Researcher: A phenylalanine on one loop of the target sits among a cluster of nanobody side chains. The target is a cupin domain-containing (S)-ureidoglycine aminohydrolase from Vigna: MSNVIEKLGLKIIRNPPEEMLTELGVRQWTRWSCPPKSFHWIYGFKETCYILEGKVKITIKNESVEIVAGDLVVFPKGMSCTWDILVAVDKHFSYA

The starting nanobody, numbered sequentially rather than by an antibody scheme, is: QVQLVESGGGLVQAGGSLRLSCAASGSTLSFPLSGWYRQAPGKERELVAAILTNGRTNYADSVKGRFTISRDNAKNTVYLQMNSLKPEDTAVYYCNFEPSGPSIDDDDPGQYWGKGTPVTVSS

Here is the predicted structure of the unmutated complex.
């Protein structure tokens, strides 16, 4: 059973079943990769992403959550956050 | 090297209109997403409007129905038509362009920002 975390508008589904990924079309989404670094990001569109590899600390209003390989993550439009990439990230993403 | 040039800001009375423009130059990179953000004194920068190359748009709730974002893909230019302006719209307005993929350079996080154009709405 997938573990769902919701924090300050961020939604994380840990280890979603492959059927869910297939129904969403995740593996056909755009691929994005980034080495360890830290940056601020403001979302213009809701972004759904599936983490293939990596470890990232996401900070929102002084609260943090860690996202790791196997996470399906939804960033709502307008979210302002800090990405601290601790282990190089590889992901699929879509503006859905 | 990508350069972003904003224009169209200024002082306007409440209820008035302004049109901002922002052109990206210095590169042939594709910019699938662009937008307008704003920062009032003492506040964090916030989304105003965003637009994709296919014309799909998003707006902050506070500006829906009053602001319209558009783009000219051939000119890599994004526009913000601001109507029915209110004093709470007073801010520095920044344009932003996102390329198709992330930069591998440490000092380029994948969002390119303009220097900002101030907008003041007087009551």
């Amino acid at each position: 059973m997938s573990n769902v975390i919701e924090k300050l508008g961020l939604k994380i589904i840990r280890n979603p079943p492959e059927e869910m990924l297939t129904e969403l079309g995740v593996r056909q989404w755009t691929r994005w990769s980034c080495p360890p670094k830290s940056f601020h990001w403001i979302y213009g569109f809701k972004e759904t992403c599936y983490i293939l590899e990596g470890k990232v600390k996401i900070t929102i209003k002084n609260e943090s959550v860690e996202i790791v390989a196997g996470d399906l993550v939804v960033f709502p439009k307008g979210m302002s956050c800090t990405w601290d990439i601790l282990v190089a990230v590889d992901k699929h993403f879509s503006y859905a | 090297q990508v350069q972003l040039v904003e224009s169209g800001g200024g002082l306007v009375q409440a209820g008035g209109s302004l049109r901002l423009s922002c052109a990206a130059s210095g590169s042939t990179l594709s910019f699938p997403l662009s937008g307008w953000y704003r920062q009032a004194p003492g506040k964090e920068r916030e989304l105003v409007a965003a637009i994709l190359t296919n014309g799909r748009t998003n707006y902050a709730d506070s500006v829906k129905g009053r602001f319209t974002i558009s783009r000219d893909n051939a000119k890599n230019t994004v526009y913000l038509q601001m109507n029915s302006l209110k004093p709470e719209d007073t801010a520095v307005y920044y344009c932003n362009f996102e390329p198709s993929g992330p930069s591998i350079d440490d000092d380029d996080p994948g969002q390119y920002w303009g220097k900002g154009t101030p907008v003041t709405v007087s009551s």

How do they meet?

Modeller: Every structure and outcome here is a computed estimate, with nothing measured. That residue is the target's Phe45, contacted by the binder's Leu33 in CDR1 and Ala50, Leu52, Arg56 and Asn58 in CDR2. The binder's framework rests against target Ile42 and Gly44, while CDR3 reaches target Lys37, Phe39 and Trp41. Each mutant is compared with the incumbent, the best design so far.

Researcher: What about threonine 57 to leucine and asparagine 58 to phenylalanine in CDR2, with proline 109 to aspartate in CDR3?

Modeller: It ranks far worse, with no reliable binding arrangement predicted. Binder Asn58 normally hydrogen-bonds to the target's Gly44 backbone, which a phenylalanine side chain cannot do. Binder Pro109 also lies against target Phe39, so there are several suspects.

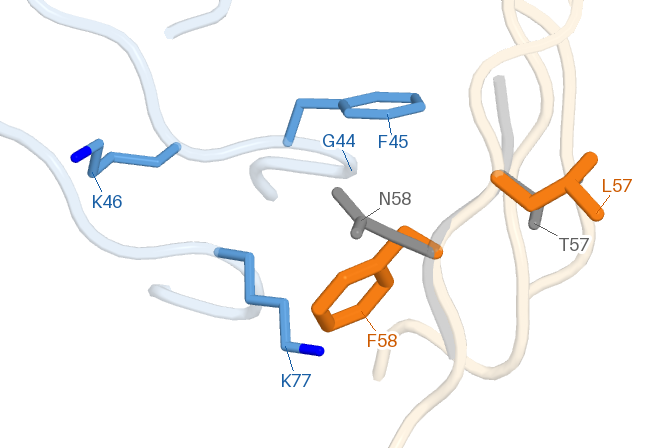
Threonine 57 to leucine and asparagine 58 to phenylalanine are overlaid on the earlier pose near target Gly44, Phe45 and Lys77, with old side chains gray, new ones orange and target residues blue. Here and below, any dashes link polar atoms that lie close in one sampled model; the description keeps to bonds found in a majority of the models.

Researcher: Leucine 33 to isoleucine, proline 102 to methionine and glycine 110 to serine?

Modeller: The ranking hardly moves, so the incumbent stays. Isoleucine keeps leucine's contacts with target Phe45 and Tyr95, and serine, like glycine, only grazes target Trp41. Methionine reaches into target aromatics, including Trp32, Phe39 and Trp41, but those extra contacts bring no net gain.

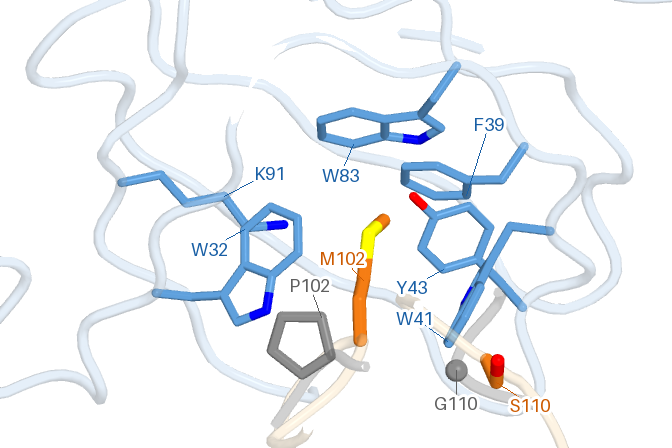
Proline 102 to methionine and glycine 110 to serine appear near target Trp32, Phe39 and Trp41, with the old binder overlaid on the new pose.

Researcher: Asparagine 58 to leucine with tyrosine 59 to glutamine?

Modeller: This pair ranks far worse, and its placement is uncertain. Binder Tyr59 bonds to target Lys77 through its backbone, which glutamine could also offer. I therefore suspect leucine, which has no polar group for target Gly44.

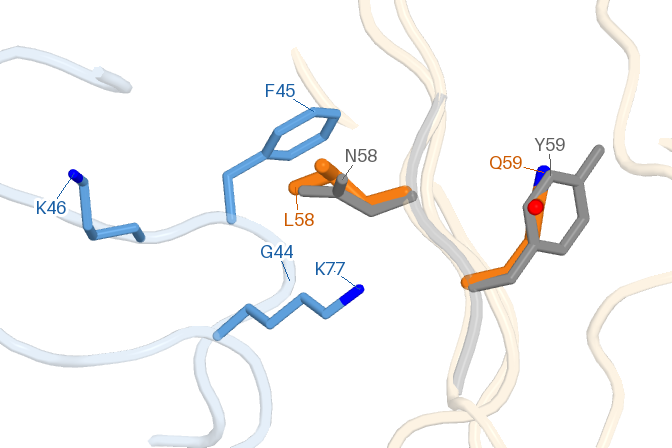
Asparagine 58 to leucine and tyrosine 59 to glutamine are overlaid on the earlier pose beside target Gly44, Phe45 and Lys77.

Researcher: Leucine 33 to phenylalanine, plus aspartate 105 to serine?

Modeller: That mutant ranks far worse. The ring still meets target Phe45 and Tyr95 and adds Gly44, but CDR2 loses hold of target Lys77, and binder Glu98 approaches the like-charged target Glu47. Position 105 also loses its backbone bond to target Lys37. The larger ring may be levering the binder out of position.

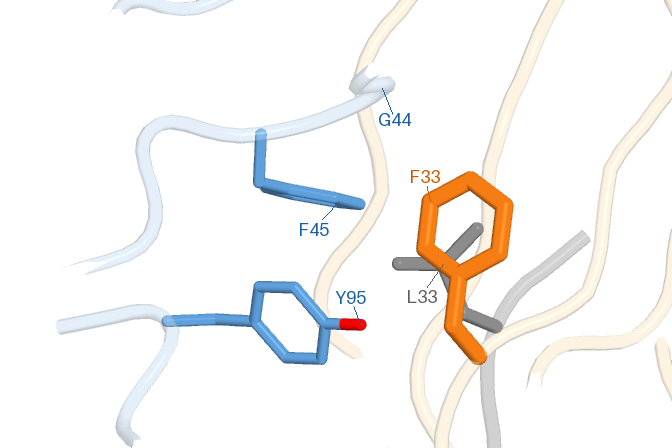
Leucine 33 to phenylalanine is shown with target Gly44, Phe45 and Tyr95.

Researcher: In CDR2, alanine 50 to phenylalanine and leucine 52 to tryptophan?

Modeller: They rank far worse, leaving no trustworthy model of the complex. Binder Ala50 sits against target Gly44 and Phe45, and Leu52 against the same Phe45. There is probably too little room for both rings.

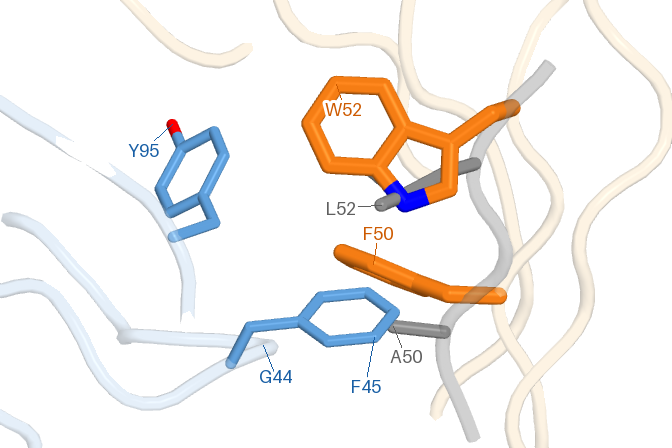
Alanine 50 to phenylalanine and leucine 52 to tryptophan are shown beside target Gly44, Phe45 and Tyr95.

Researcher: Serine 103 to tyrosine and glycine 110 to aspartate, both in CDR3?

Modeller: The result ranks worse. Neither new side chain finds a lasting partner, while binder Arg56 and Gln111 lose their bonds to the backbone of target Tyr95 and Ile42. Aspartate may be unwelcome where glycine skims target Trp41, though the effect looks indirect.

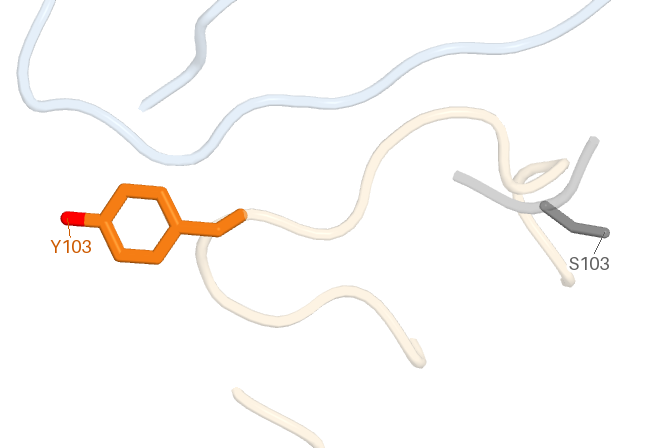
Serine 103 to tyrosine is shown with the old binder overlaid on the new pose and no target residue near enough to draw.

Researcher: Alanine 50 to methionine with leucine 52 to phenylalanine?

Modeller: Far worse is where this one ranks, and it has no dependable pose. Even flexible methionine is much larger than alanine, so crowding around target Gly44 and Phe45 is again a likely cause.

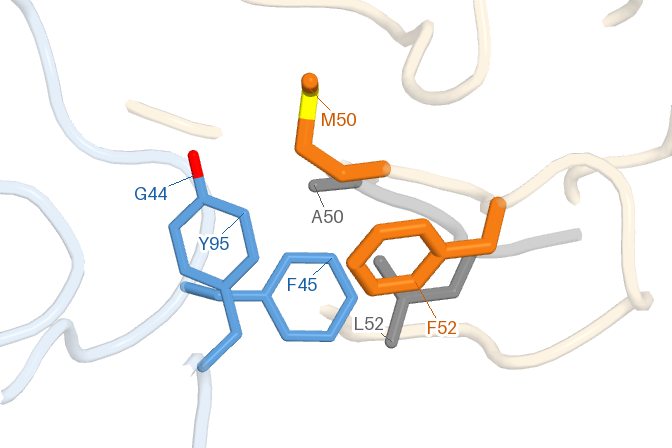
Alanine 50 to methionine and leucine 52 to phenylalanine appear with target Gly44, Phe45 and Tyr95.

Researcher: Threonine 53 to serine and proline 102 to tyrosine?

Modeller: This ranks better and becomes the incumbent, carrying both mutations forward. Binder Pro102 only brushes target Trp32 and Ser33, whereas tyrosine lies along Arg31, Trp32 and Ser33. A broad ring plausibly suits that strand's surface. Position 53 makes no persistent contact either way, although its contribution is not separated out.

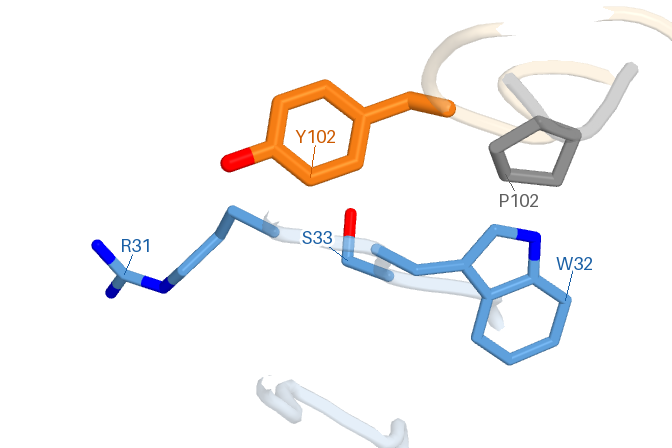
Proline 102 to tyrosine is shown against target Arg31, Trp32 and Ser33.

Researcher: Isoleucine 104 to valine and glycine 110 to proline?

Modeller: They rank about level, and neither is kept. Valine, which favors strands, pairs its backbone with target Ser33 and contacts Trp32 and Cys34, while proline meets target Phe39 and Trp41. However, binder Tyr102 gives up some packing and Gln111 loses its bond to target Ile42, perhaps cancelling the gains.

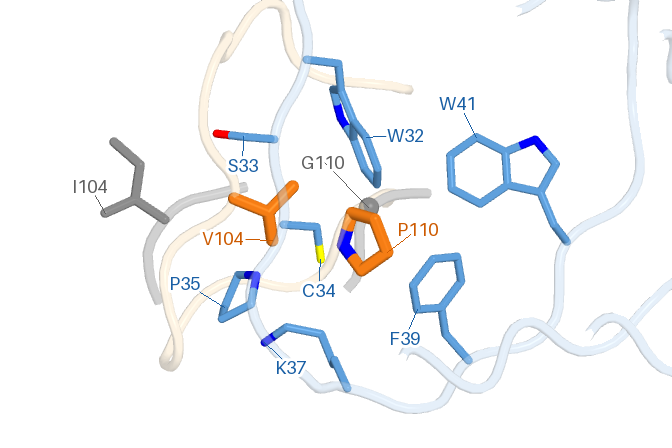
Isoleucine 104 to valine and glycine 110 to proline appear with target Trp32, Ser33, Cys34, Phe39 and Trp41.

Researcher: Leucine 52 to tryptophan, tyrosine 59 to tryptophan and tyrosine 102 to leucine?

Modeller: Together they rank worse. Binder Trp52 retains target Phe45 and Tyr95, and Trp59 retains the backbone bond to target Lys77. But Leu102 only skims the strand that tyrosine covers, and binder Arg56 loses its bond to target Tyr95. Either loss could matter.

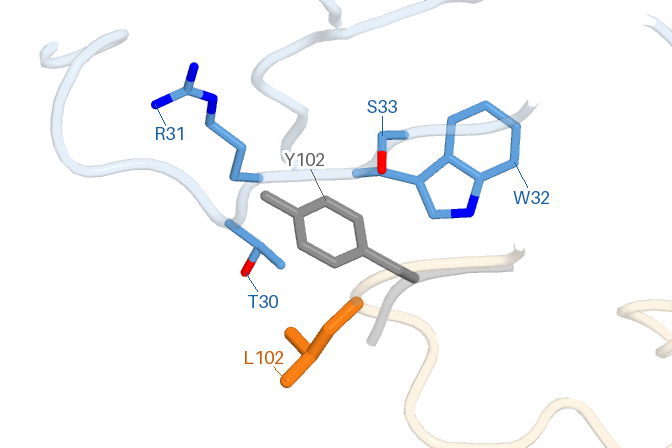
Tyrosine 102 to leucine is shown beside target Thr30, Arg31, Trp32 and Ser33.

Researcher: Asparagine 58 to phenylalanine with serine 103 to threonine?

Modeller: The mutant ranks far worse and cannot be placed with confidence. Threonine could in principle preserve binder Ser103's backbone pairing with target Ser33. Suspicion falls on position 58, where every large hydrophobic replacement so far accompanies a lost pose.

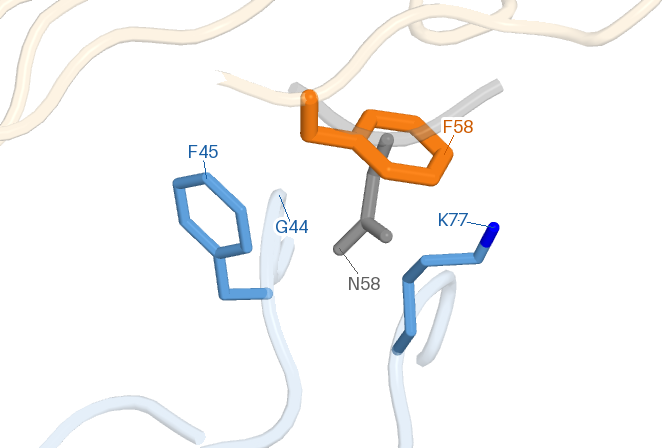
Asparagine 58 to phenylalanine is shown near target Gly44, Phe45 and Lys77.

Researcher: Asparagine 58 to serine and aspartate 108 to asparagine?

Modeller: That ranks better, so both enter the incumbent. Serine preserves the hydrogen bond to target Gly44 and the contact with Phe45. Its smaller size may let the framework settle closer, since binder Leu47 now touches target Lys77 and binder Asp61 forms a salt bridge with it. Position 108 loses its backbone bond to target Lys37, and the credit cannot be divided.

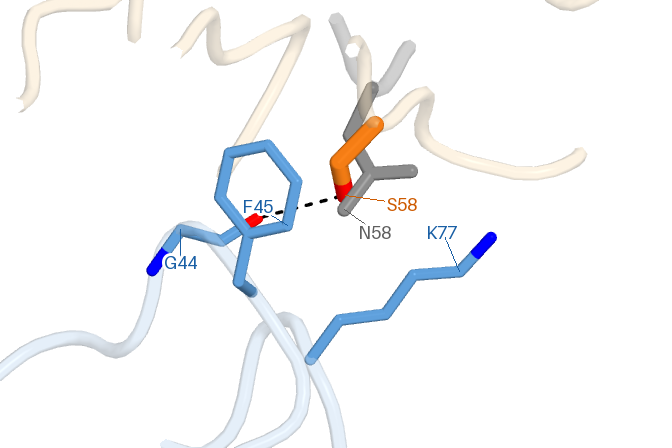
Asparagine 58 to serine appears with target Gly44, Phe45 and Lys77.

Researcher: Isoleucine 104 to valine, aspartate 105 to threonine and glutamine 111 to asparagine?

Modeller: These CDR3 mutations rank worse. Binder Ile104 contacts target Trp32, Lys37 and Phe39, but valine here merely grazes Ser33, and position 105 loses its faint touch on target Lys37. Asparagine, one carbon shorter than glutamine, reaches neither target Trp41 nor the Ile42 backbone. The loop seems to loosen its grip.

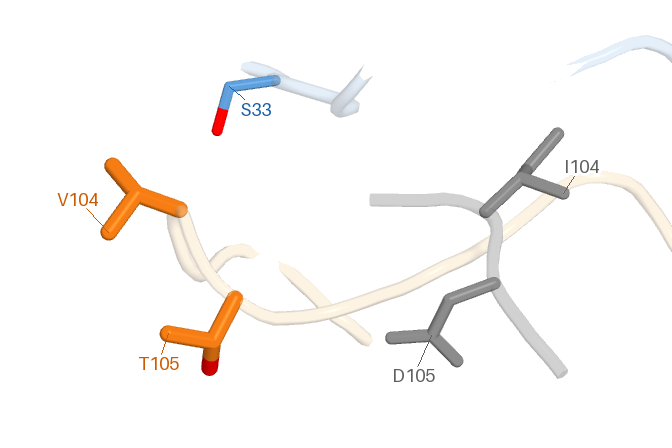
Isoleucine 104 to valine and aspartate 105 to threonine are shown near target Ser33, with the old binder overlaid on the new pose.

Researcher: Serine 103 to tyrosine with glycine 110 to proline?

Modeller: The rank is essentially unchanged, and the incumbent stands. Proline again meets target Phe39 and Trp41, while tyrosine hardly engages the target. Hydrogen bonds appear elsewhere, but binder Asp61's salt bridge and Gln111's bond to target Ile42 disappear, which looks like an even trade.

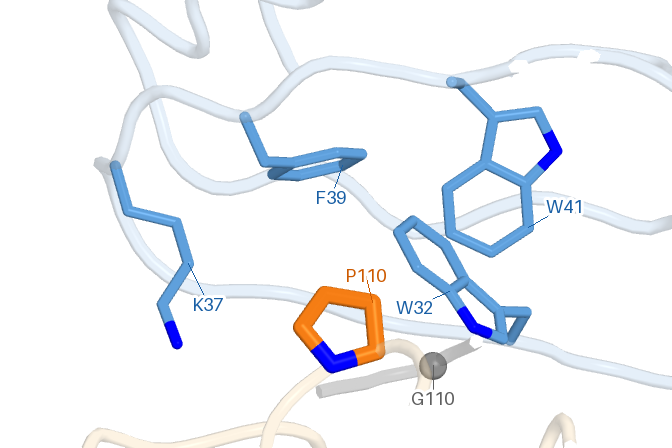
Glycine 110 to proline is shown with target Trp32, Lys37, Phe39 and Trp41.

Researcher: And serine 103 to tyrosine with glutamine 111 to asparagine?

Modeller: This combination ranks worse. Tyrosine only brushes target Ser33, and asparagine again abandons target Trp41 and Ile42. Since the same tyrosine is tolerated alongside proline, shortening binder Gln111 is the likelier cause.

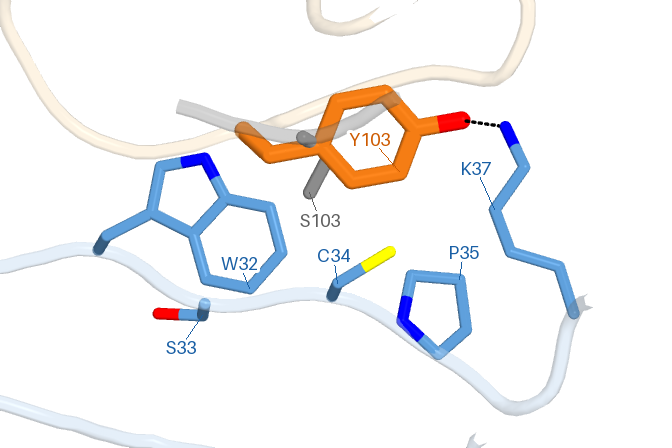
Serine 103 to tyrosine appears beside target Trp32, Ser33, Cys34, Pro35 and Lys37.

Researcher: Proline 32 to leucine in CDR1, with isoleucine 104 to valine and glycine 110 to proline?

Modeller: The trio ranks better and becomes the incumbent. Binder Pro32 has no regular partner, whereas leucine lies against target Phe93 and Tyr95. Valine pairs its backbone with target Ser33, and Pro110 covers target Lys37, Phe39 and Trp41, although the Asp61 salt bridge goes. Those two CDR3 mutations are neutral on an earlier incumbent, which points to leucine, but the different backgrounds leave doubt.

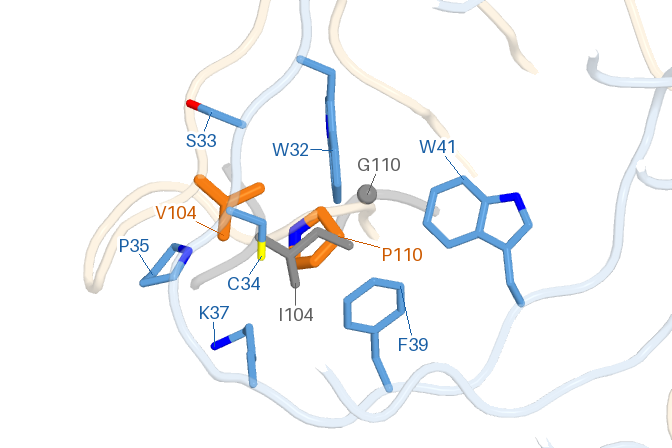
Isoleucine 104 to valine and glycine 110 to proline are shown with target Trp32, Ser33, Lys37, Phe39 and Trp41.

Researcher: Leucine 32 to methionine and leucine 52 to tryptophan?

Modeller: They rank far worse. Methionine keeps target Phe93 but loses Tyr95. Tryptophan keeps leucine's partners, target Phe45 and Tyr95, yet framework residues Tyr37 and Leu47 let go of target Ile42 and Lys77. Its bulk may displace the binder, though methionine could share the blame.

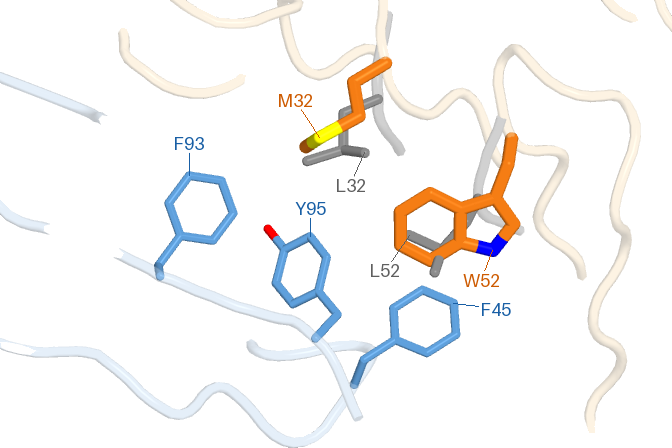
Leucine 52 to tryptophan and leucine 32 to methionine appear with target Phe45, Phe93 and Tyr95.

Researcher: Which design is best overall?

Modeller: The incumbent with Leu32, Ser53, Ser58, Tyr102, Val104, Asn108 and Pro110. It ranks far better than the start and has a confidently predicted interface: QVQLVESGGGLVQAGGSLRLSCAASGSTLSFLLSGWYRQAPGKERELVAAILSNGRTSYADSVKGRFTISRDNAKNTVYLQMNSLKPEDTAVYYCNFEPSGYSVDDDNPPQYWGKGTPVTVSS

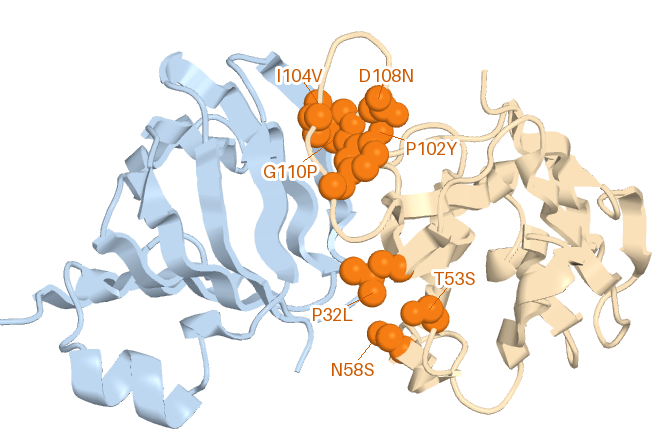
The final complex shows the target in pale blue and the binder in pale orange, with side chains that differ from the start as orange spheres.

Researcher: What does this target want from a binder?

Modeller: The predictions favor a snug, modestly sized surround for target Gly44, Phe45 and Tyr95. On the binder, that means leucine or isoleucine at 33, alanine at 50, leucine at 52 and a small hydrogen-bonding residue such as serine at 58. Binder Leu32 extends this surface to target Phe93, Arg56 bonds to the target's Tyr95 backbone, and framework Tyr37 holds target Ile42.

In CDR3 they favor tyrosine at 102 and valine at 104, pairing their backbones with target Ser33, and proline at 110 against target Phe39 and Trp41. Position 111 seems to need glutamine's reach to target Trp41. Because the mutations come in groups, each preference is an inference. The predictions argue against aromatic bulk at binder positions 33 and 52, large side chains at 50, hydrophobic ones at 58 and a shorter one at 111.